User: The target is an SCP domain-containing protein from Cyanophyceae: MKSHKLGLTLLLITSVIGGCHWLETSVPEPSQGGNVLTARANENLRALEVAAHEQVNAYRQRQGLSPLELDERVSAIARRHSQDMASGEVPFSHDGVEDRYEAIGELISYRQVAENVAYNFGHSDPVQQAVEGWIESPGHERNMTGDYVISGMGIAVNAEGEYYFTQLFVRPR

The starting design is an 80-residue minibinder: MTEAERRARRRIARLERWARDAERSARRRRRRLRRRRPRRYRPARDSDDAGAVLTVTPPGGVLLISLTPDPSIAWEVDDD

Predicted complex (target, then binder):
């Protein structure tokens, strides 16, 4: 069956464009620029990375699966991709995934690797939204429940309050 | 229309372009991986349908945009 939808439908496009009468509920703009980001802002993003990893593991446990081990080196690889997407260096995509998988291979001899990415804006809990979005997407959910052992989670936010997420999954030899 | 509304429209238009381009990008990536199939790295599955999912979920008057691009690129290694 090849009637594949990207999941992108005209309904998604029109739900925003046709909302000219809901202008009062427009997304609030961030009041502060990215130049107020500090060591504390980076510590906050590290905490969000851990929270996202824990939510993925909570889902795995509900599915009867073992938790993933968070590897900070793999997280650093994931984080760089999220940062590159947040800065506009690369588009929201899996671009560069071959290089990320090769970098993982220099750290961990592996049998399998996979990647999930997400973007969101305007959520009070951007981590929960990203993980729930992955759960509701069969291809992403397949990675979340795959036969992996190690994971890395990377999160970045830009000055406009746009969050980018990258999760890498690793099954060692 | 306010400046905030114009920025939101531009953001949504950008995200819609990314979502529409995701299938093409996934196809190009899959072709590169097949040509670069070193013995060490193989796609776990060949899929013509990798792409992005764009979901807009408006709760409580806040515009929410969630993108889930190409759902997985999984590699298997068979080098024993």
């Amino acid at each position: 069956m090849k009637s594949h939808k990207l999941g992108l439908t005209l309904l998604l496009i029109t739900s925003v464009i046709g909302g000219c009468h809901w202008l009062e509920t427009s997304v609030p703009e961030p009041s502060q620029g990215g130049n107020v980001l500090t060591a504390r802002a980076n510590e906050n993003l590290r905490a969000l990375e851990v929270a996202a990893h824990e939510q993925v593991n909570a889902y795995r446990q509900r599915q009867g699966l073992s938790p993933l081990e968070l590897d900070e080196r793999v997280s650093a690889i994931a984080r760089r991709h999220s940062q590159d997407m947040a800065s506009g260096e690369v588009p929201f995509s899996h671009d560069g995934v071959e290089d990320r998988y090769e970098a993982i291979g220099e750290l961990i001899s592996y049998r399998q690797v996979a990647e999930n990415v997400a973007y969101n804006f305007g959520h009070s809990d951007p981590v929960q939204q990203a993980v729930e979005g992955w759960i509701e997407s069969p291809g992403h959910e397949r990675n979340m429940t795959g036969d992996y052992v190690i994971s890395g989670m990377g999160i970045a936010v830009n000055a406009e309050g746009e969050y980018y997420f990258t999760q890498l999954f690793v099954r060692p030899r | 229309m306010t400046e905030a509304e114009r920025r939101a429209r531009r953001r949504i238009a950008r995200l819609e372009r990314w979502a529409r381009d995701a299938e093409r990008s996934a196809r190009r990536r899959r072709r590169r991986l097949r040509r670069r199939r070193p013995r060490r790295y193989r796609p776990a599955r060949d899929s013509d349908d990798a792409g992005a999912v764009l979901t807009v979920t408006p709760p409580g008057g806040v515009l929410l945009i969630s993108l889930t691009p190409d759902p997985s690129i999984a590699w298997e290694v068979d080098d024993d």

Where do they meet?

Expert: The binder's helix faces target F92, Y119 and F121 and pairs arginines with target D95, E98, E160 and E162. Its second strand runs beside target V117 to H123, and the following loop reaches target H94, Y101 and Y110 to V113. All structures and effects on binding here are computed estimates, presumably reasonable but not measured. Each variant is made from, and compared with, the working design, meaning the best so far.

User: What verdict would you give S66F with W75E for binding the target?

Expert: Neutral; predicted binding is about flat, so neither is kept. On the second strand, F66 nestles against target A118, A130, G133 and W134, where serine made little contact. In the loop, E75 gives up tryptophan's packing against target E98, Y101 and V113. Gain and loss may cancel, though the pose also differs.

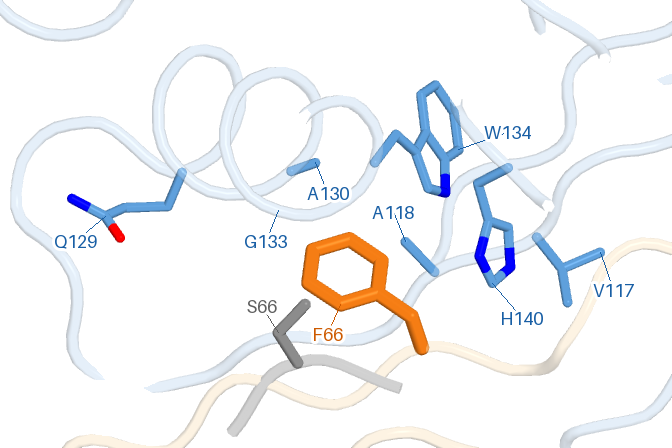
S66F near target A118 and W134, with the old side chain gray, the new one orange and target residues blue. The close-ups each come from a single predicted structure, whose polar contacts are dashed; the text follows the consensus of the predictions, so the two can differ.

User: Classify the effect of E5L, R11D, R14E and V62K on binding as increased, decreased or unchanged.

Expert: Decreased, in the prediction, with no reliable pose. Helix residues R11 and R14 originally form salt bridges with target E162, and R11 also with E160, so acids here plausibly repel that patch. Strand residue V62, which lay against target G122, may matter too.

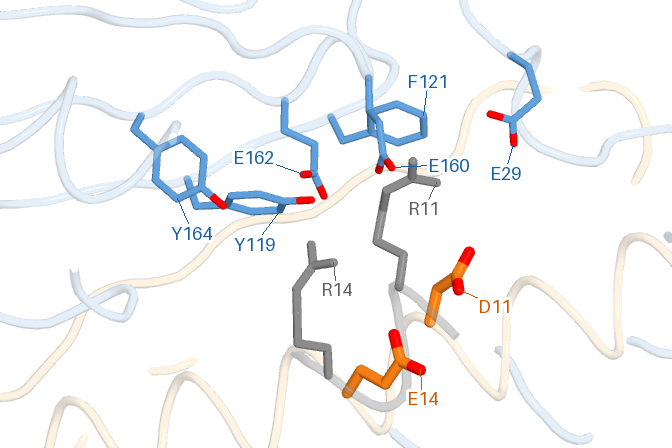
R11D and R14E overlaid on the earlier pose, near target E160 and E162.

User: True or false: L64T would cost the binder some of its binding.

Expert: False; predicted binding is roughly retained, and the starting design stays. On the second strand, L64 rests against target G122 and H123. The variant's pose is uncertain, so threonine's contacts are unknown.

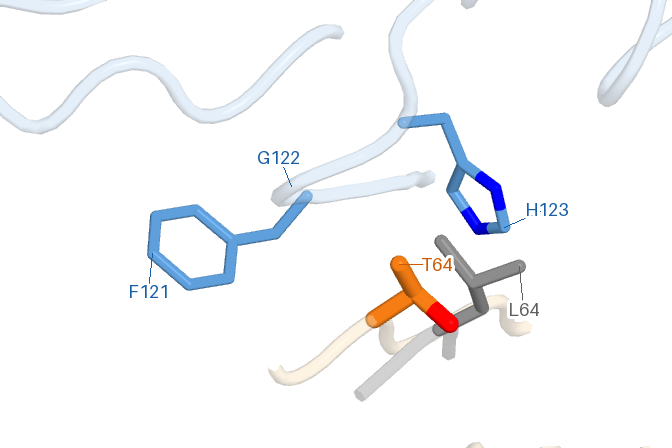
L64T beside target F121, G122 and H123.

User: After A13R, P59R, S66F and T68I, does the binder attach better?

Expert: Yes, it is predicted to attach better, and this becomes the working design. F66 packs against target A118, A130, G133, W134 and H140, while I68 loses threonine's packing on W134 and H140. Neither new arginine makes steady contact. The aromatic ring may supply the gain, but the pose shifts and no substitution is isolated.

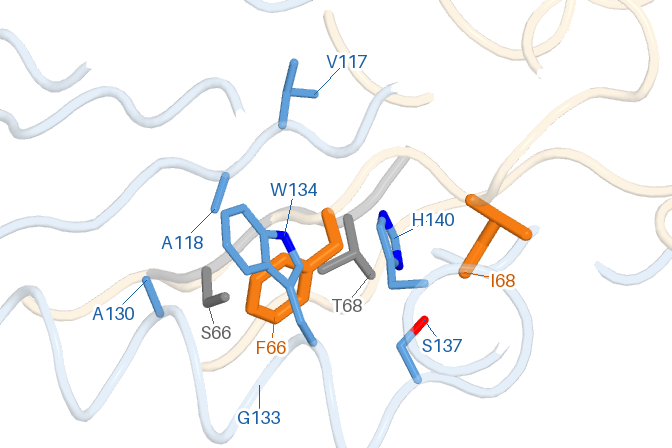
S66F and T68I near target A118, W134 and H140, with the old binder overlaid on the new pose.

User: Say whether L15A, R45Y and L64T together raise binding.

Expert: They do in the prediction, and all carry forward. Loop residue Y45 gains packing on target R142 and a hydrogen bond to N143, while T64 trades packing on target Q129 for a hydrogen bond to H123. These may outweigh the helix contact with target Y119 that A15 gives up.

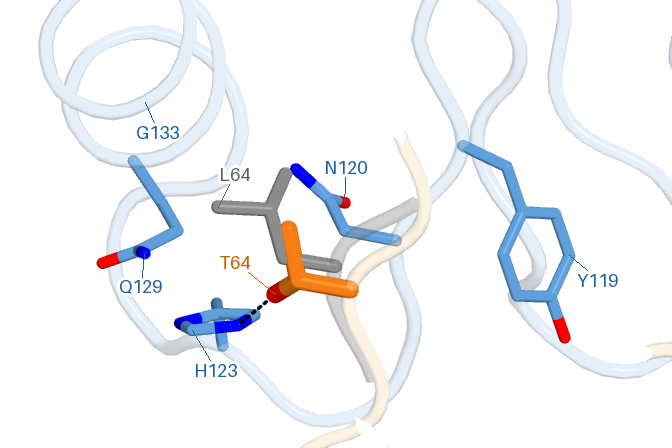
L64T near target H123 and Q129.

User: What is your verdict on A4Y, R32P and D79Y?

Expert: Unfavourable; predicted binding goes down. P32 removes a salt bridge to target E98, and proline tends to disrupt helices. In the loop, Y79 packs against target Y110, R111 and R173 but forfeits aspartate's salt bridges to those arginines. Y4 makes no lasting contact. Lost charge pairing is a plausible cause.

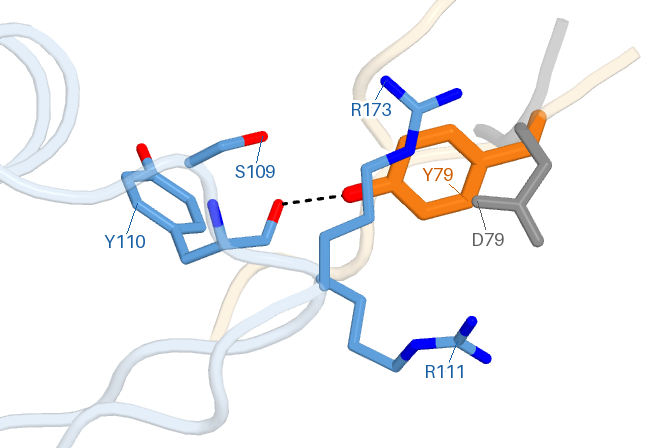
D79Y near target Y110, R111 and R173.

User: Is binding increased, decreased or unchanged by P69L with I73D?

Expert: Increased, as modelled, and both join the working design. At the second strand's end, L69 reaches target F92, S93 and V117, a largely nonpolar patch that should suit leucine, whereas proline lay against H140. D73 sheds packing on target H94, V97 and E115 but keeps a backbone hydrogen bond to Y101. The pose shifts too, pairing binder I65 with target F121, so credit is hard to assign.

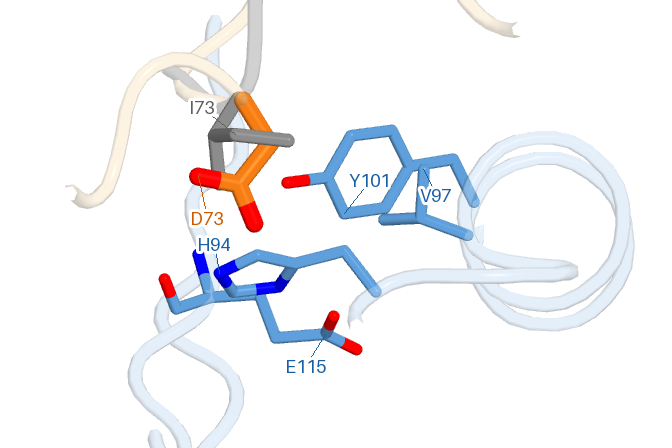
I73D near target H94, V97, Y101 and E115.

User: True or false: R14W with L69Y would cost binding.

Expert: True; the predicted loss is large, and no dependable pose emerges. Tryptophan cannot replace R14's salt bridge to target E162, and tyrosine may fit poorly where L69 meets target F92, S93 and V117. Either could be responsible.

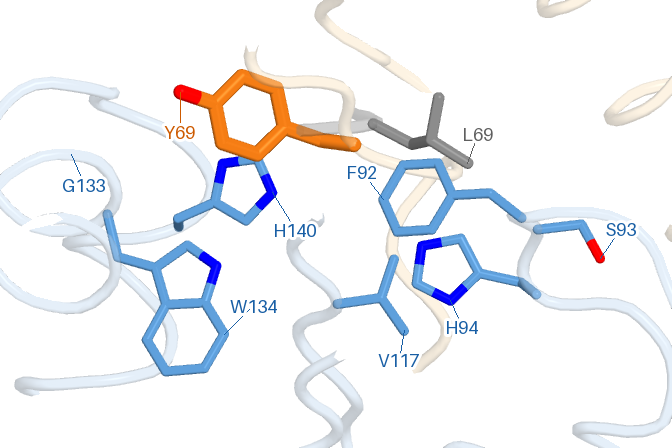
L69Y overlaid on the earlier pose, near target F92, S93 and V117.

User: Does the binder attach better after R29I, I68F and E76D?

Expert: No, it is expected to attach less well. Helix residue I29 gains packing on target H94 and V97, and loop residue D76 pairs with target R173. However, F68 loses isoleucine's fit against target A118 and H140, and in the shifted pose binder I65 loses its backbone bond to target F121. The larger ring may unseat the strand.

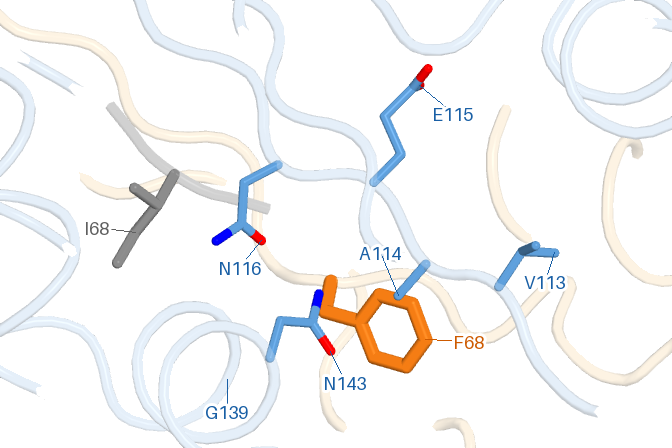
I68F near target E115, N116 and N143, with the old binder overlaid on the new pose.

User: Say whether R9H, R11G and A44Y raise binding.

Expert: They don't; they lower predicted binding sharply and leave the pose unresolved. Binder R9 and A44 had little or no contact, whereas R11 lay against target F121 and bridged to E160 and E162. Glycine removes that side chain and may loosen the helix, making R11G the likeliest cause.

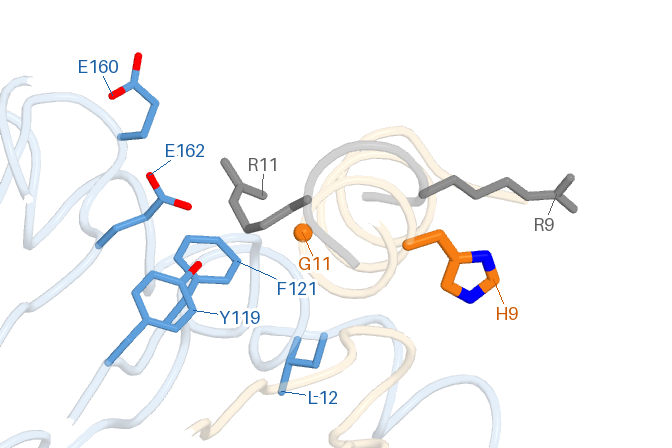
R11G and R9H, shown with target F121, E160 and E162.

User: What verdict would you give P58F?

Expert: Favourable; predicted binding goes up, and F58 is kept. This first-strand position only grazes target I13 with either side chain, so its own contacts do not explain the gain. Elsewhere, binder L63 now packs against target F121, which suggests an indirect effect.

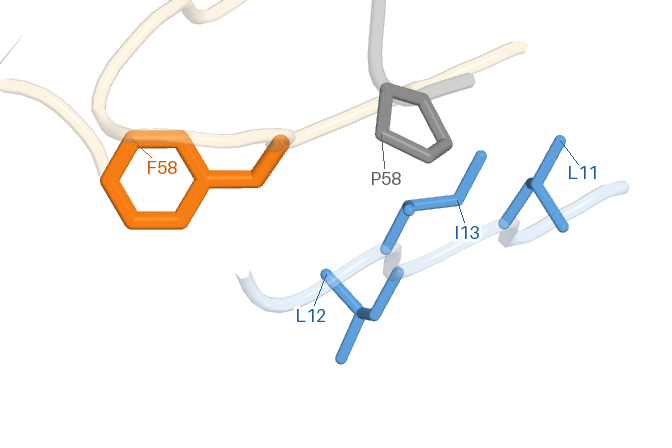
P58F near target L11, L12 and I13.

User: How would you classify the effect of D48E with L54F?

Expert: Predicted binding is decreased. On the first strand, L54 packs against target L8 and shares a backbone hydrogen bond with T9. F54 keeps neither, and the pose shifts. Loop position 48 has no steady contact before or after, so the ring's fit is the likelier problem.

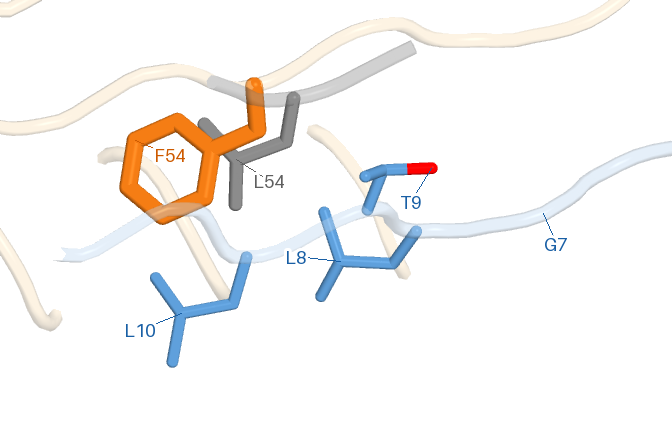
L54F near target L8, T9 and L10.

User: True or false: R42Q with L54V would weaken binding.

Expert: True, some predicted binding is lost. V54 also lets go of target L8 and T9, while loop position 42 has no regular partner either way. With both a larger and a smaller hydrophobic residue losing contact, leucine's shape seems to matter.

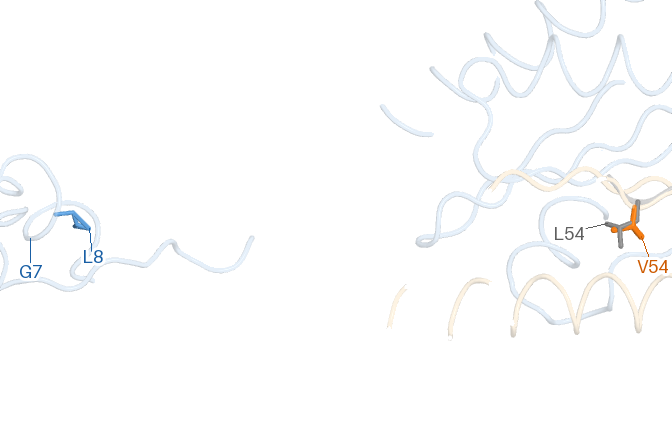
L54V near target G7 and L8.

User: After R32M, L63V, L69Y and D70A, does the binder attach better?

Expert: No, it attaches less well in the prediction. M32 loses the salt bridge to target E98, and the shorter V63 only brushes target F121. Y69 is accommodated against target F92, S93 and H94 but leaves V117, while A70 keeps the backbone bond to H94. Several losses may add up.

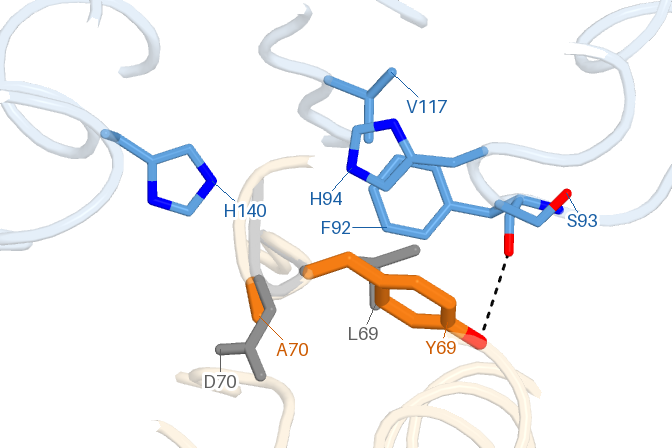
L69Y and D70A near target F92, H94 and V117.

User: Say whether D48L, V53Y and I65L raise binding.

Expert: They don't; computed binding is about flat, and the working design stands. L65 preserves isoleucine's packing on target Y119 and backbone pairing with F121, adding a backbone bond to H123. Binder L48 and Y53 merely skim the target, consistent with little change.

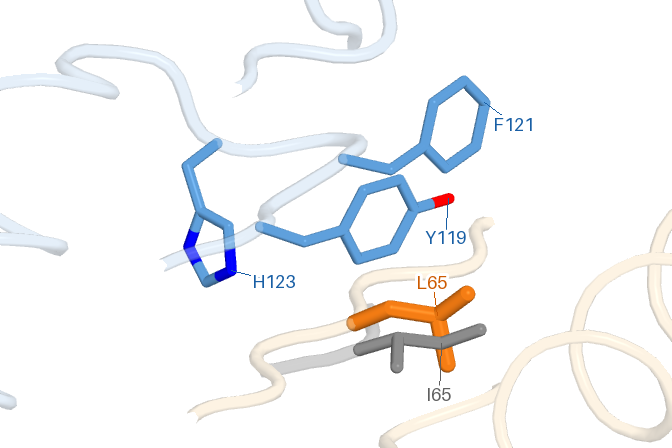
I65L beside target Y119, F121 and H123.

User: What is the verdict on S25R with S72P?

Expert: Favourable; predicted binding rises, and both are kept. On the helix, R25 forms a salt bridge with target D95, which serine hardly reached. P72 retains packing on target H94 and V97, although backbone bonds from binder positions 72 and 73 disappear. The new charge pair, a stiffer loop or both may help.

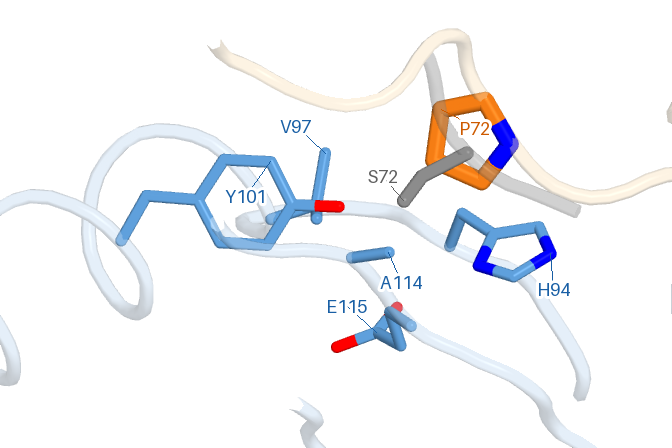
S72P near target H94, V97 and Y101.

User: Classify the effect of R25M, A52R, I65H and D73E.

Expert: Greatly decreased, as predicted. M25 gives up the salt bridge to target D95. H65 keeps its backbone pairing but moves its packing from target Y119 to F121, while R52 and E73 make only glancing contact. The pose shifts, separating binder L54, L63 and D79 from target L8, F121 and R173 respectively, so the damage appears widespread.

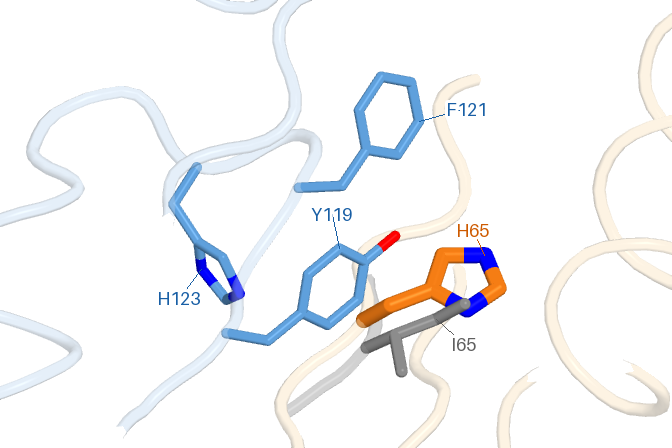
I65H beside target Y119, F121 and H123.

User: Which design is best overall?

Expert: The working design carrying A13R, L15A, S25R, R45Y, P58F, P59R, L64T, S66F, T68I, P69L, S72P and I73D. It has a confidently modelled interface and is predicted to bind far better than the start.

Its sequence is: MTEAERRARRRIRRAERWARDAERRARRRRRRLRRRRPRRYRPAYDSDDAGAVLTVTFRGGVLTIFLILDPPDAWEVDDD

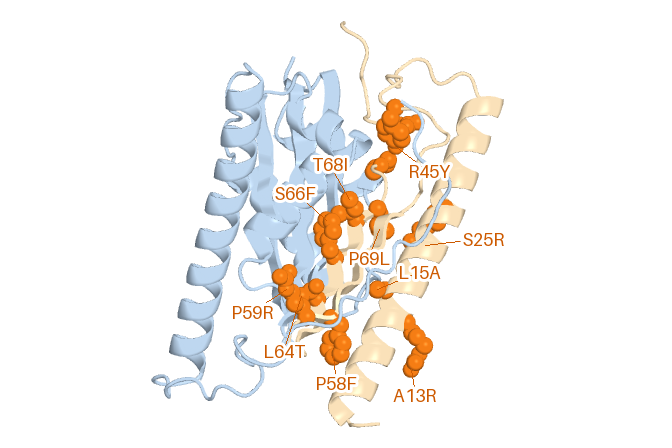
The final complex, with the target pale blue, the binder pale orange and side chains that differ from the start as orange spheres.

User: What does this target want from a binder?

Expert: The predictions favour complementary charges around a largely hydrophobic strand. Binder R11 and R14 meet the target's E160 and E162 patch, binder R25 meets target D95, and binder D79 meets target R111 and R173.

The second strand pairs its backbone with target Y119 and F121. It favours aliphatic side chains at binder positions 63, 65, 68 and 69, and an aromatic ring at 66 against the target helix around G133. Leucine suits binder position 54, beside target L8. Binder W18 covers target F92 and Y119, though it is never varied, and binder W75 covers target Y101 and V113.

The predictions disfavour variants that remove or reverse those charges, replace R32 or L54, put aromatic rings at 68 or 69, or place histidine at 65. Most of these substitutions come in groups, so their individual roles remain inferences.